Sequence changes in a nanobody against a DOMON domain-containing protein from Nitrosomonas

The target was a DOMON domain-containing protein from the bacterium Nitrosomonas, possibly one domain of a longer chain. Structures and binding effects alike were computed here, not measured.

Target sequence: MKKLYLFVLLSLFSITSQAAGQFDGIYMISINGSVTNYVTLHENANTSQMIAAIIDPDPDTTWMALSGTRIGNTATFATIAGASAMDISLNIRADFNSNNPNPTATIISCVDGVNYSCRFPAGTTLNMIKIF

The site combined a strand surface, with greasy residues such as I29, I31, I54, L90, I107 and L126, and surrounding loops. The loops supplied acids (D56, D58, D60), a polar stretch from N115 to S117, and the positively charged R119.

The binder was a nanobody, numbered sequentially along its chain.

Starting sequence: QVQLVESGGGLVQAGGSLKVSCAASGRTSDILLYAWFRQAPGKEREFVSGIDRYGDTDYADSVKGRFTISRDNTKNTVSLQMDSLKPEDTAVYYCAARFGGFGYSWNPDKFRYWGQGTQVTVSS

Here is the predicted structure of the unmutated complex.
């Protein structure tokens, strides 16, 4: 009875567990083979919260911070109000696969700001390549 | 980084046509937007026309239907065909470029790379 109980607990832990920080890193973002941005990801070990910072490769142009949460292998991110050089509002879903180190991301929505227009429509997919 | 060189400016009679071109060199594959701006004496620099990497275009109201922007990514050139020219089109025309992000703007303060300009003069 103790051995069976312990075996069942280990099996349940294995099925449901995804380690916090497993997907942390620096990712290169590309569309149709062209690099557009770099993004940093960090997951808080004590919450489901994730932070992303999108950095434009042109040093004088743009950046954006996003916050979100991860459930299993899926994370959603939204622009943090007031934490961007661009005044657009972006909502993104990232799909991680523990068998593939390179996630995919999809733009769920983008809303124009006063000073900037959205470049990509909803449904645009992005290749994310982990580089660090 | 990116160098931009304009050509094709000159003197033309009102109602005439002129084509200005911009040759880009350096990191041209990263350029999202090309734009033409112009500055007349004693005036602020103003947006004329722009084109993105995908061929989508925009025009100032004052030039719509008269000017046509085009982009050749094989030759790394952007051109502005200017038809039905008016004396008020007289200006220095500047080619500008910027890299991409998740947003864009036609505000000249948002463009990093600039050519030296080419003079267009429209006589009455």
């Amino acid at each position: 009875m103790k051995k069976l109980y312990l075996f069942v607990l280990l099996s349940l832990f294995s099925i449901t567990s995804q380690a916090a920080g497993q997907f942390d890193g620096i990712y290169m973002i590309s569309i149709n083979g062209s690099v557009t941005n770099y993004v940093t990801l960090h997951e808080n070990a004590n919450t489901s919260q994730m932070i992303a910072a999108i950095i434009d490769p042109d040093p004088d142009t743009t950046w954006m911070a996003l916050s979100g949460t991860r459930i299993g292998n899926t994370a959603t991110f939204a622009t943090i109000a007031g934490a961007s050089a661009m005044d657009i509002s972006l909502n993104i879903r990232a799909d991680f696969n523990s068998n593939n180190p390179n996630p995919t991301a999809t733009i769920i929505s983008c809303v124009d700001g006063v000073n900037y227009s959205c470049r990509f429509p909803a449904g645009t997919t992005l290749n994310m390549i982990k580089i660090f | 980084q990116v160098q931009l060189v304009e050509s094709g400016g000159g003197l033309v009679q009102a109602g005439g046509s002129l084509k200005v071109s911009c040759a880009a060199s350096g990191r041209t594959s990263d350029i999202l937007l090309y734009a033409w701006f112009r500055q007349a004496p004693g005036k602020e620099r103003e947006f004329v026309s722009g084109i993105d990497r995908y061929g989508d275009t925009d025009y100032a109201d004052s030039v719509k239907g008269r000017f046509t922007i085009s982009r050749d990514n094989t030759k790394n050139t952007v051109s502005l065909q200017m038809d039905s020219l008016k004396p008020e089109d007289t200006a220095v025309y500047y080619c500008a470029a910027r890299f991409g992000g998740f947003g864009y703007s036609w505000n000249p303060d948002k463009f990093r790379y600039w050519g030296q300009g080419t003079q267009v003069t429209v006589s009455s």

Most of its modelled contacts came from CDR3. There F102 sat among the target's greasy residues, Y104 and S105 met the N115 to R119 loop, and R112 formed a salt bridge with D60. L32 in CDR1 and R53 in CDR2 lay near R119. Each round below was compared with the running best, called the baseline.

1. The first round made the substitution S105F in CDR3, and the variant was expected to be a far weaker binder. In the baseline, the S105 side chain hydrogen-bonded to the backbone of the target's N115, and the residue also packed against Y116. The variant's pose was too uncertain to read new contacts from. Phenylalanine's side chain cannot form that hydrogen bond, which probably contributed. The starting design remained the baseline.

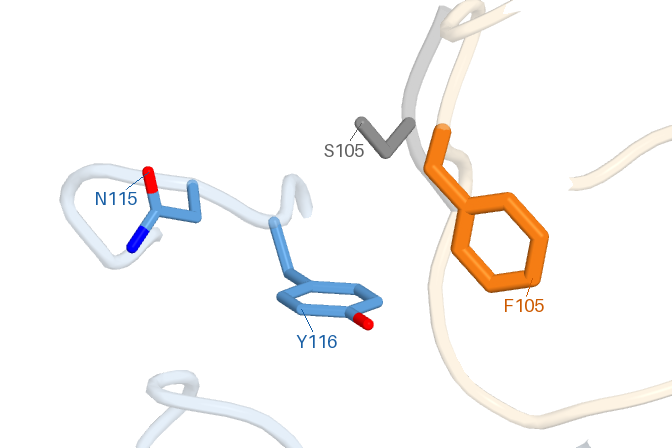
Close-up of S105F, with the old side chain in gray, the new one in orange and the target's N115 and Y116 in blue. Each close-up shows one of several predicted models, with close polar atoms joined by dashes; the text follows the consensus of the predictions, so the two can differ.

2. Next came G100I, also in CDR3. Computed binding went down, and the baseline was unchanged. G100 had made only slight contact with the target's T36, D56 and R119. The isoleucine's backbone gained a hydrogen bond to T62, yet this did not compensate. A likely reason is bulk: a large side chain was added where glycine has none.

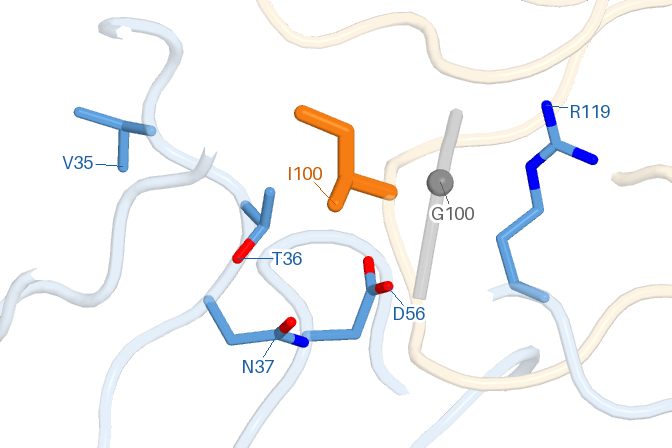
Close-up of G100I beside the target's V35, T36, N37, D56 and R119.

3. This round combined L32F in CDR1, Y54D in CDR2 and F99Y in CDR3. Together they were predicted to stabilize the complex, and the triple variant became the baseline. Position 32 still packed against the target's R119, and position 99 against D58. Y54 had only grazed R119 and F120, and D54 made no steady contact. The contacts therefore do not explain the gain, and no single substitution can be credited, although an acid near R119 is at least a sensible pairing of charges.

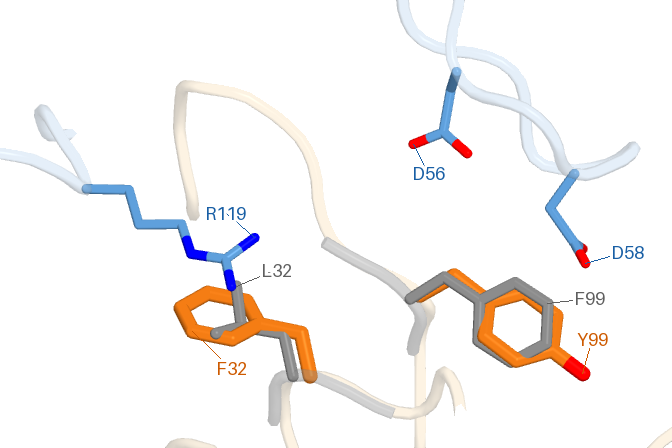
Close-up of L32F and F99Y near the target's D56, D58 and R119.

4. Two CDR3 glycines were replaced in G101Y and G103L, and the pair was predicted to destabilize the complex strongly. The backbone of G101 had hydrogen-bonded to the target's R119, while G103 lay lightly against M86, I88 and Y116 to R119 nearby. No reliable pose emerged for the variant. Two bulky side chains in place of none may have been too much for this part of the loop, but the round cannot separate them. The baseline stood.

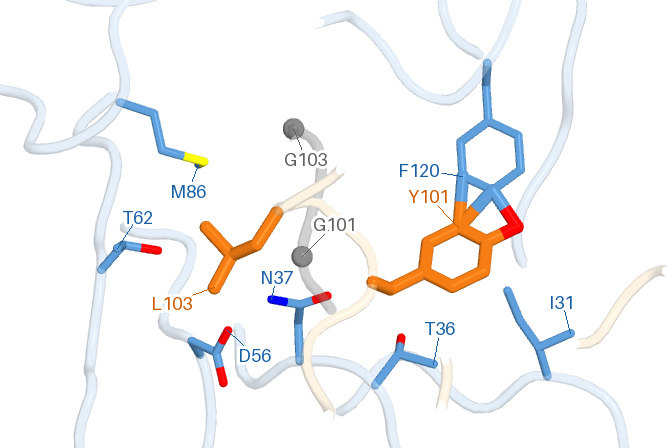
Close-up of G101Y and G103L with the target's I31, T36, N37, D56, T62, M86 and F120.

5. G103Q tested position 103 alone. It was expected to be a weaker binder, so the baseline was kept. The glutamine looked busy: it hydrogen-bonded to the target's D56 and T62 and packed against M86, I88 and Y116, where the glycine had made only light contact. The added contacts do not account for the loss; the cost of fitting a long side chain into a close-packed spot might.

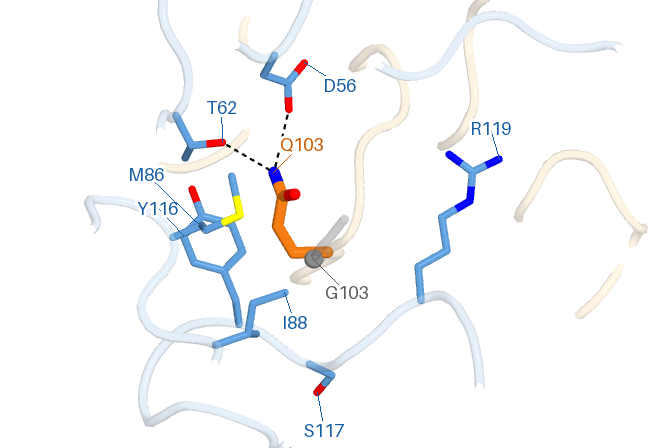
Close-up of G103Q among the target's D56, T62, M86, I88, Y116, S117 and R119.

6. G103D was then paired with its CDR3 neighbour Y104R, and computed binding fell sharply. Y104 had packed against the target's S117, C118 and R119, with a backbone-to-backbone hydrogen bond to S117. The variant gave no dependable pose. Arginine at 104 would bring positive charge towards R119, a plausible source of repulsion, though the share of each substitution is unknown. The baseline did not change.

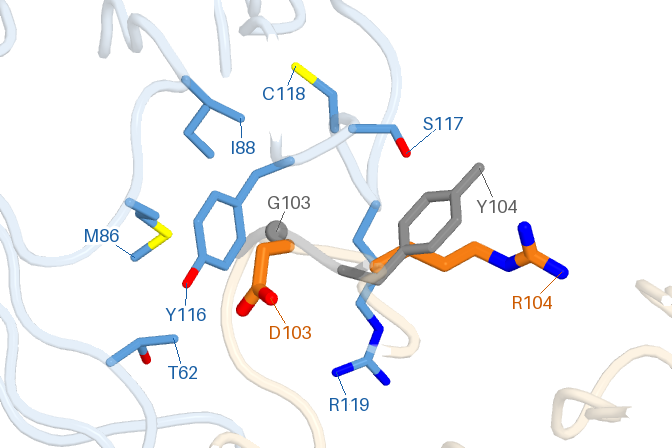
Close-up of G103D and Y104R near the target's T62, M86, I88, Y116, S117, C118 and R119.

7. F32Y in CDR1 was combined with N107K in CDR3. The double variant was expected to be a stronger binder and became the baseline. Y32 kept the packing of F32 against the target's R119. N107 had made no steady contact, whereas K107 packed against N115. That new contact may have helped, but the two effects were not separated.

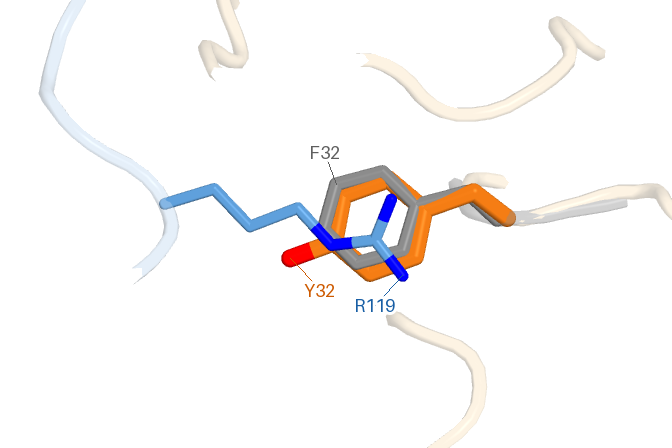
Close-up of F32Y beside the target's R119.

8. L33V in CDR1 and G100A in CDR3 were introduced together, and computed binding went down. Neither L33 nor V33 steadily touched the target. A100 gained packing against the target's R119 and a backbone hydrogen bond to it, so the visible contacts improved while the prediction worsened. They leave the result unexplained, and the baseline was retained.

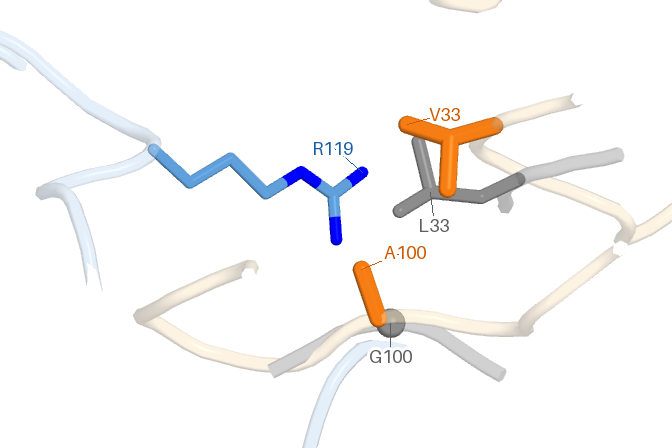
Close-up of L33V and G100A with the target's R119.

9. In CDR3, G103N was joined by K107M, and the pair was predicted to be strongly destabilizing. G103 had again made only light contacts, and K107 had packed against the target's N115. The new pose was unreliable. Methionine gives up lysine's charge and polarity beside a polar residue, which may have hurt, but asparagine at 103 could equally be responsible. The baseline held.

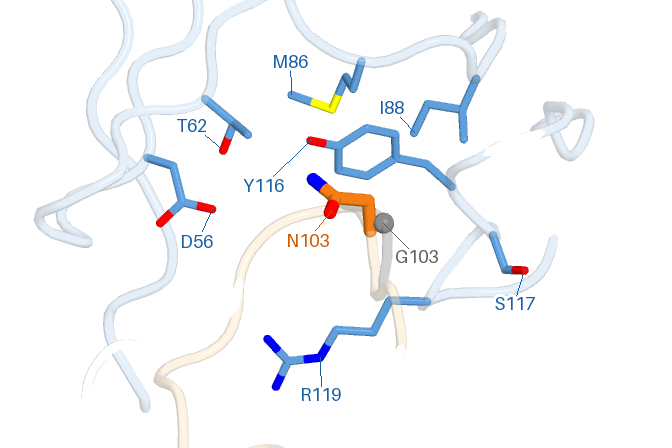
Close-up of G103N near the target's D56, T62, M86, I88, Y116, S117 and R119.

10. R98S and K110R, both in CDR3, left computed binding essentially level, and the baseline was not replaced. R98 had only grazed the target's T61, T62 and Y116, and S98 still touched T61 lightly. K110 had packed against N115 and Y116; R110 kept only Y116. Position 110 retained its positive charge, which may be why little changed.

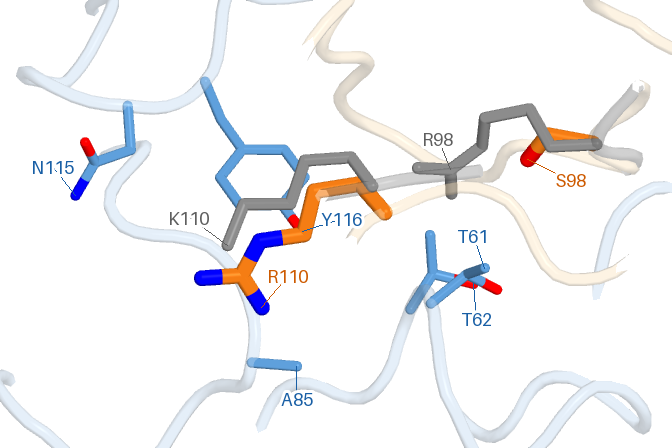
Close-up of R98S and K110R near the target's T61, T62, A85, N115 and Y116.

11. G101L placed a greasy side chain in CDR3 and was expected to be a weaker binder, leaving the baseline as it was. L101 packed against the target's I29, N37 and I54, and neighbouring F102 gained I92. In exchange, the backbone hydrogen bond from position 101 to R119 disappeared, as did the packing of Y104 on R119. Losing polar contact with R119 probably outweighed the extra greasy contact.

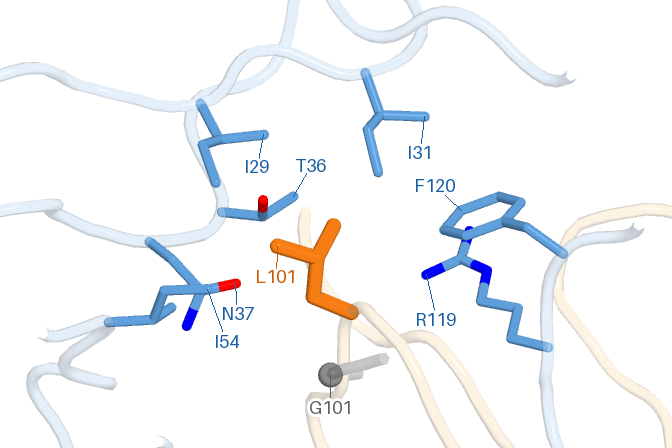
Close-up of G101L with the target's I29, I31, T36, N37, I54, R119 and F120.

12. Y34M in CDR1 made no appreciable difference to predicted binding, so the baseline stayed. Neither side chain steadily touched the target, which fits the flat result. Elsewhere, R112 in CDR3 lost its packing against the target's D60, with no visible penalty in the prediction.

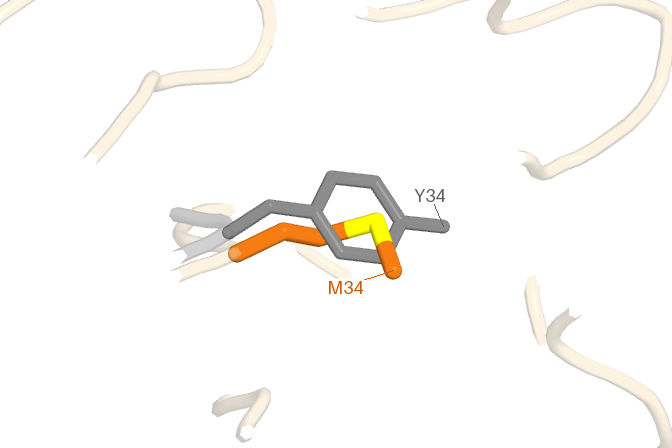
Close-up of Y34M, with no target residue near enough to be drawn.

13. Two CDR3 aromatics changed in F102W and Y104L, and the variant was expected to be a far weaker binder. W102 touched more of the greasy surface than F102 had, adding the target's I29, I31, M86 and I92, and hydrogen-bonded to N37. L104 kept the backbone pairing with S117 but lost packing on C118 and R119. Loss of the aromatic ring beside R119 may have mattered, though the larger tryptophan could also be at fault. The baseline was unaltered.

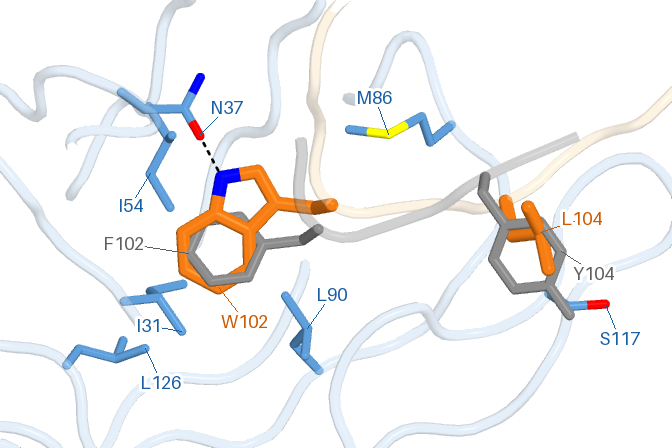
Close-up of F102W and Y104L among the target's I31, N37, I54, M86, L90, S117 and L126.

14. S29F changed a CDR1 residue that did not steadily touch the target before or after. It was predicted to stabilize the complex and became the baseline. The differences lay in its neighbours: Y32 exchanged packing on the target's R119 for a hydrogen bond to D58, while R53 in CDR2 packed on R119 and hydrogen-bonded to the backbone of V35. F102 lost F120. The benefit was therefore probably indirect.

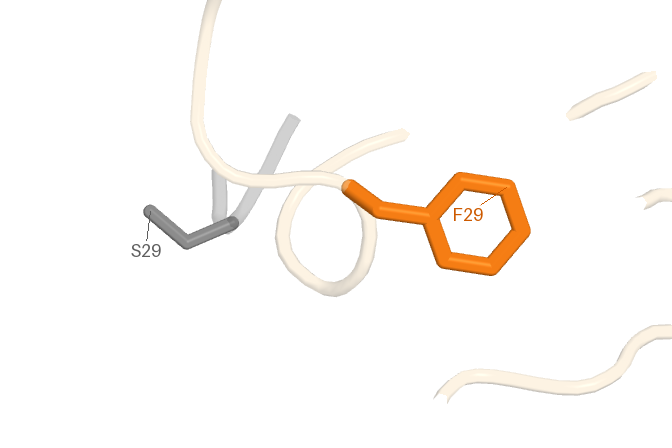
Close-up of S29F, the old binder laid onto the new pose, with no target residue near enough to be drawn.

15. R53Y in CDR2 lowered computed binding, and the baseline carried on. R53 had hydrogen-bonded to the backbone of the target's V35 and packed on R119 despite their like charges. Y53 packed on R119 and F120 but lost the V35 bond, and the salt bridge between the binder's D54 and R119 vanished too. Those polar losses probably outweighed any relief from repulsion.

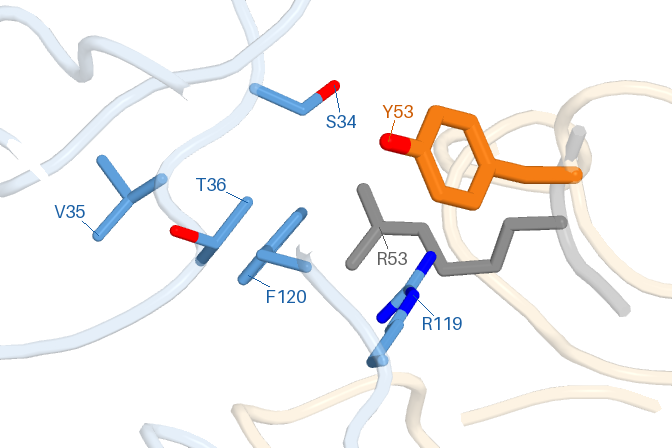
Close-up of R53Y near the target's S34, V35, T36, R119 and F120.

16. Y32K in CDR1 was predicted to weaken binding greatly, so the baseline was kept. Y32 had hydrogen-bonded to the target's D58 and packed against it. K32 turned instead to the backbone of V35 and to R119, and R53 lost its contacts with both. Lysine beside R119 puts two positive charges together, a likely part of the problem.

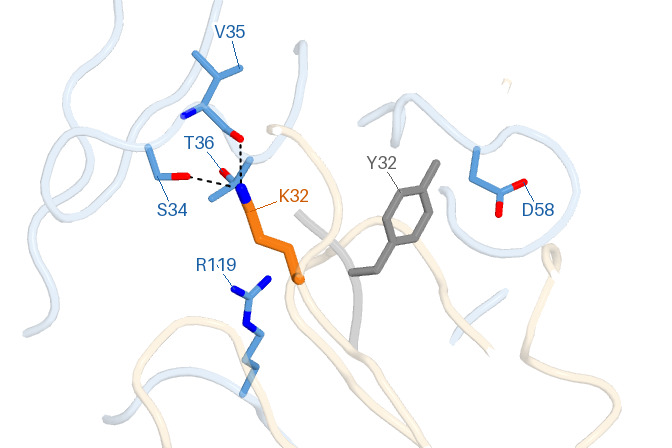
Close-up of Y32K with the target's S34, V35, T36, D58 and R119.

17. Y32L in CDR1 was combined with R98E and G101K in CDR3, and computed binding dropped steeply. L32 lost both contacts with the target's D58, and E98 had no steady contact. K101 kept the backbone hydrogen bond to R119 and packed on T62. Y99 lost its hydrogen bonds to the backbones of V35 and T36. Leucine cannot replace tyrosine's hydrogen bond, a probable factor, but the three substitutions remain entangled. The baseline persisted.

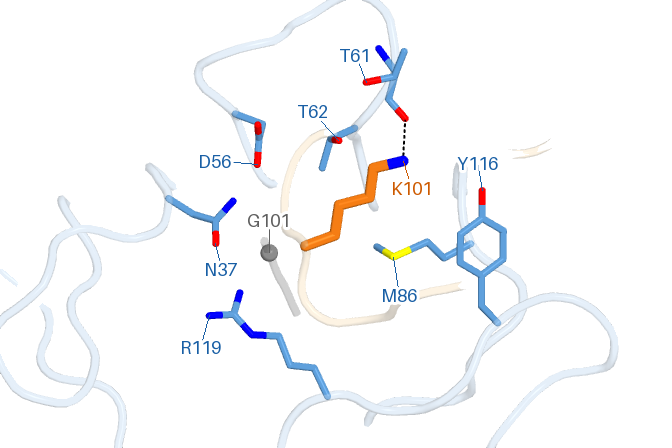
Close-up of G101K near the target's N37, D56, T61, T62, M86, Y116 and R119.

18. G100A was made alone in CDR3, and predicted binding was practically unchanged, so the baseline stayed in place. A100 kept the backbone hydrogen bond to the target's R119 and added packing on it, while Y99 lost its hydrogen bond to the backbone of V35. This small gain and loss may have offset each other.

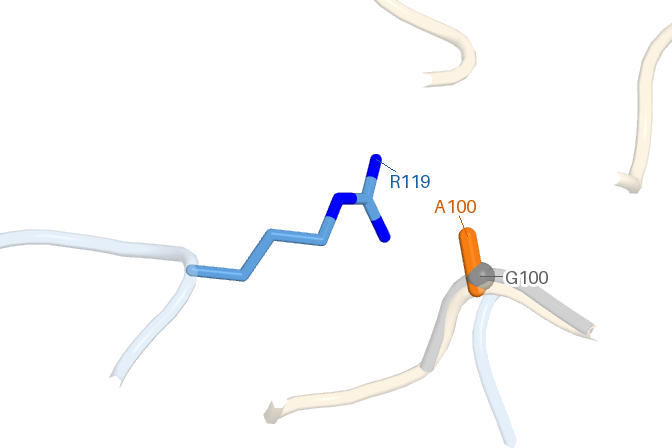
Close-up of G100A beside the target's R119.

The overall best was thus the variant from round 14, which carried S29F, L32Y, Y54D, F99Y and N107K relative to the start. It was predicted to bind far more strongly than the starting design.

Final sequence: QVQLVESGGGLVQAGGSLKVSCAASGRTFDIYLYAWFRQAPGKEREFVSGIDRDGDTDYADSVKGRFTISRDNTKNTVSLQMDSLKPEDTAVYYCAARYGGFGYSWKPDKFRYWGQGTQVTVSS

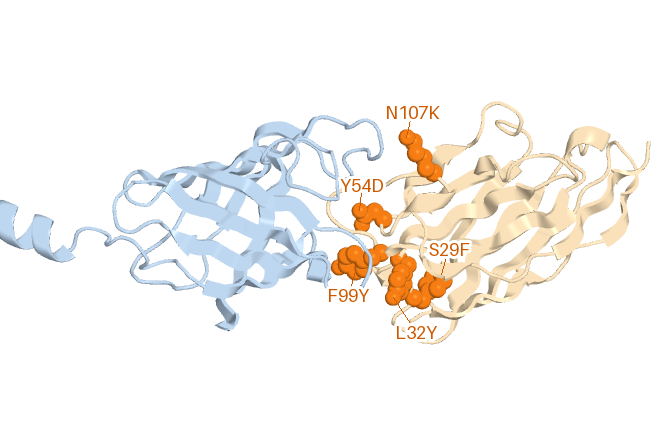
The whole final complex, with the target in pale blue, the binder in pale orange and the side chains that differ from the start as orange spheres.

The predictions favored a binder that fills the target's greasy strand surface with an aromatic side chain and surrounds it with polar contacts. F102 did the filling; tryptophan there was tried only alongside Y104L, so its own effect is unsettled. Y104 suited the S117 to R119 stretch, and S105, small and able to hydrogen-bond, suited N115.

Around D58 and R119, the predictions favored tyrosine at 32, not lysine, and arginine over tyrosine at 53. D54, Y99 and K107 belonged to improved combinations and made fitting contacts in the final model, with R119, the V35 to T36 backbone and N115 respectively, but their separate contributions are unproven. Position 29 appeared to help without touching the target.

Bulk in the glycine stretch of CDR3 is best avoided. Position 100 tolerated alanine in the final background but not isoleucine in the starting one. Leucine at 101 and glutamine at 103 each weakened predicted binding alone, and every other replacement tried at those two positions belonged to a losing combination. Extra contacts were no guarantee of a better prediction: what counted was whether a new side chain spared the contacts already in place.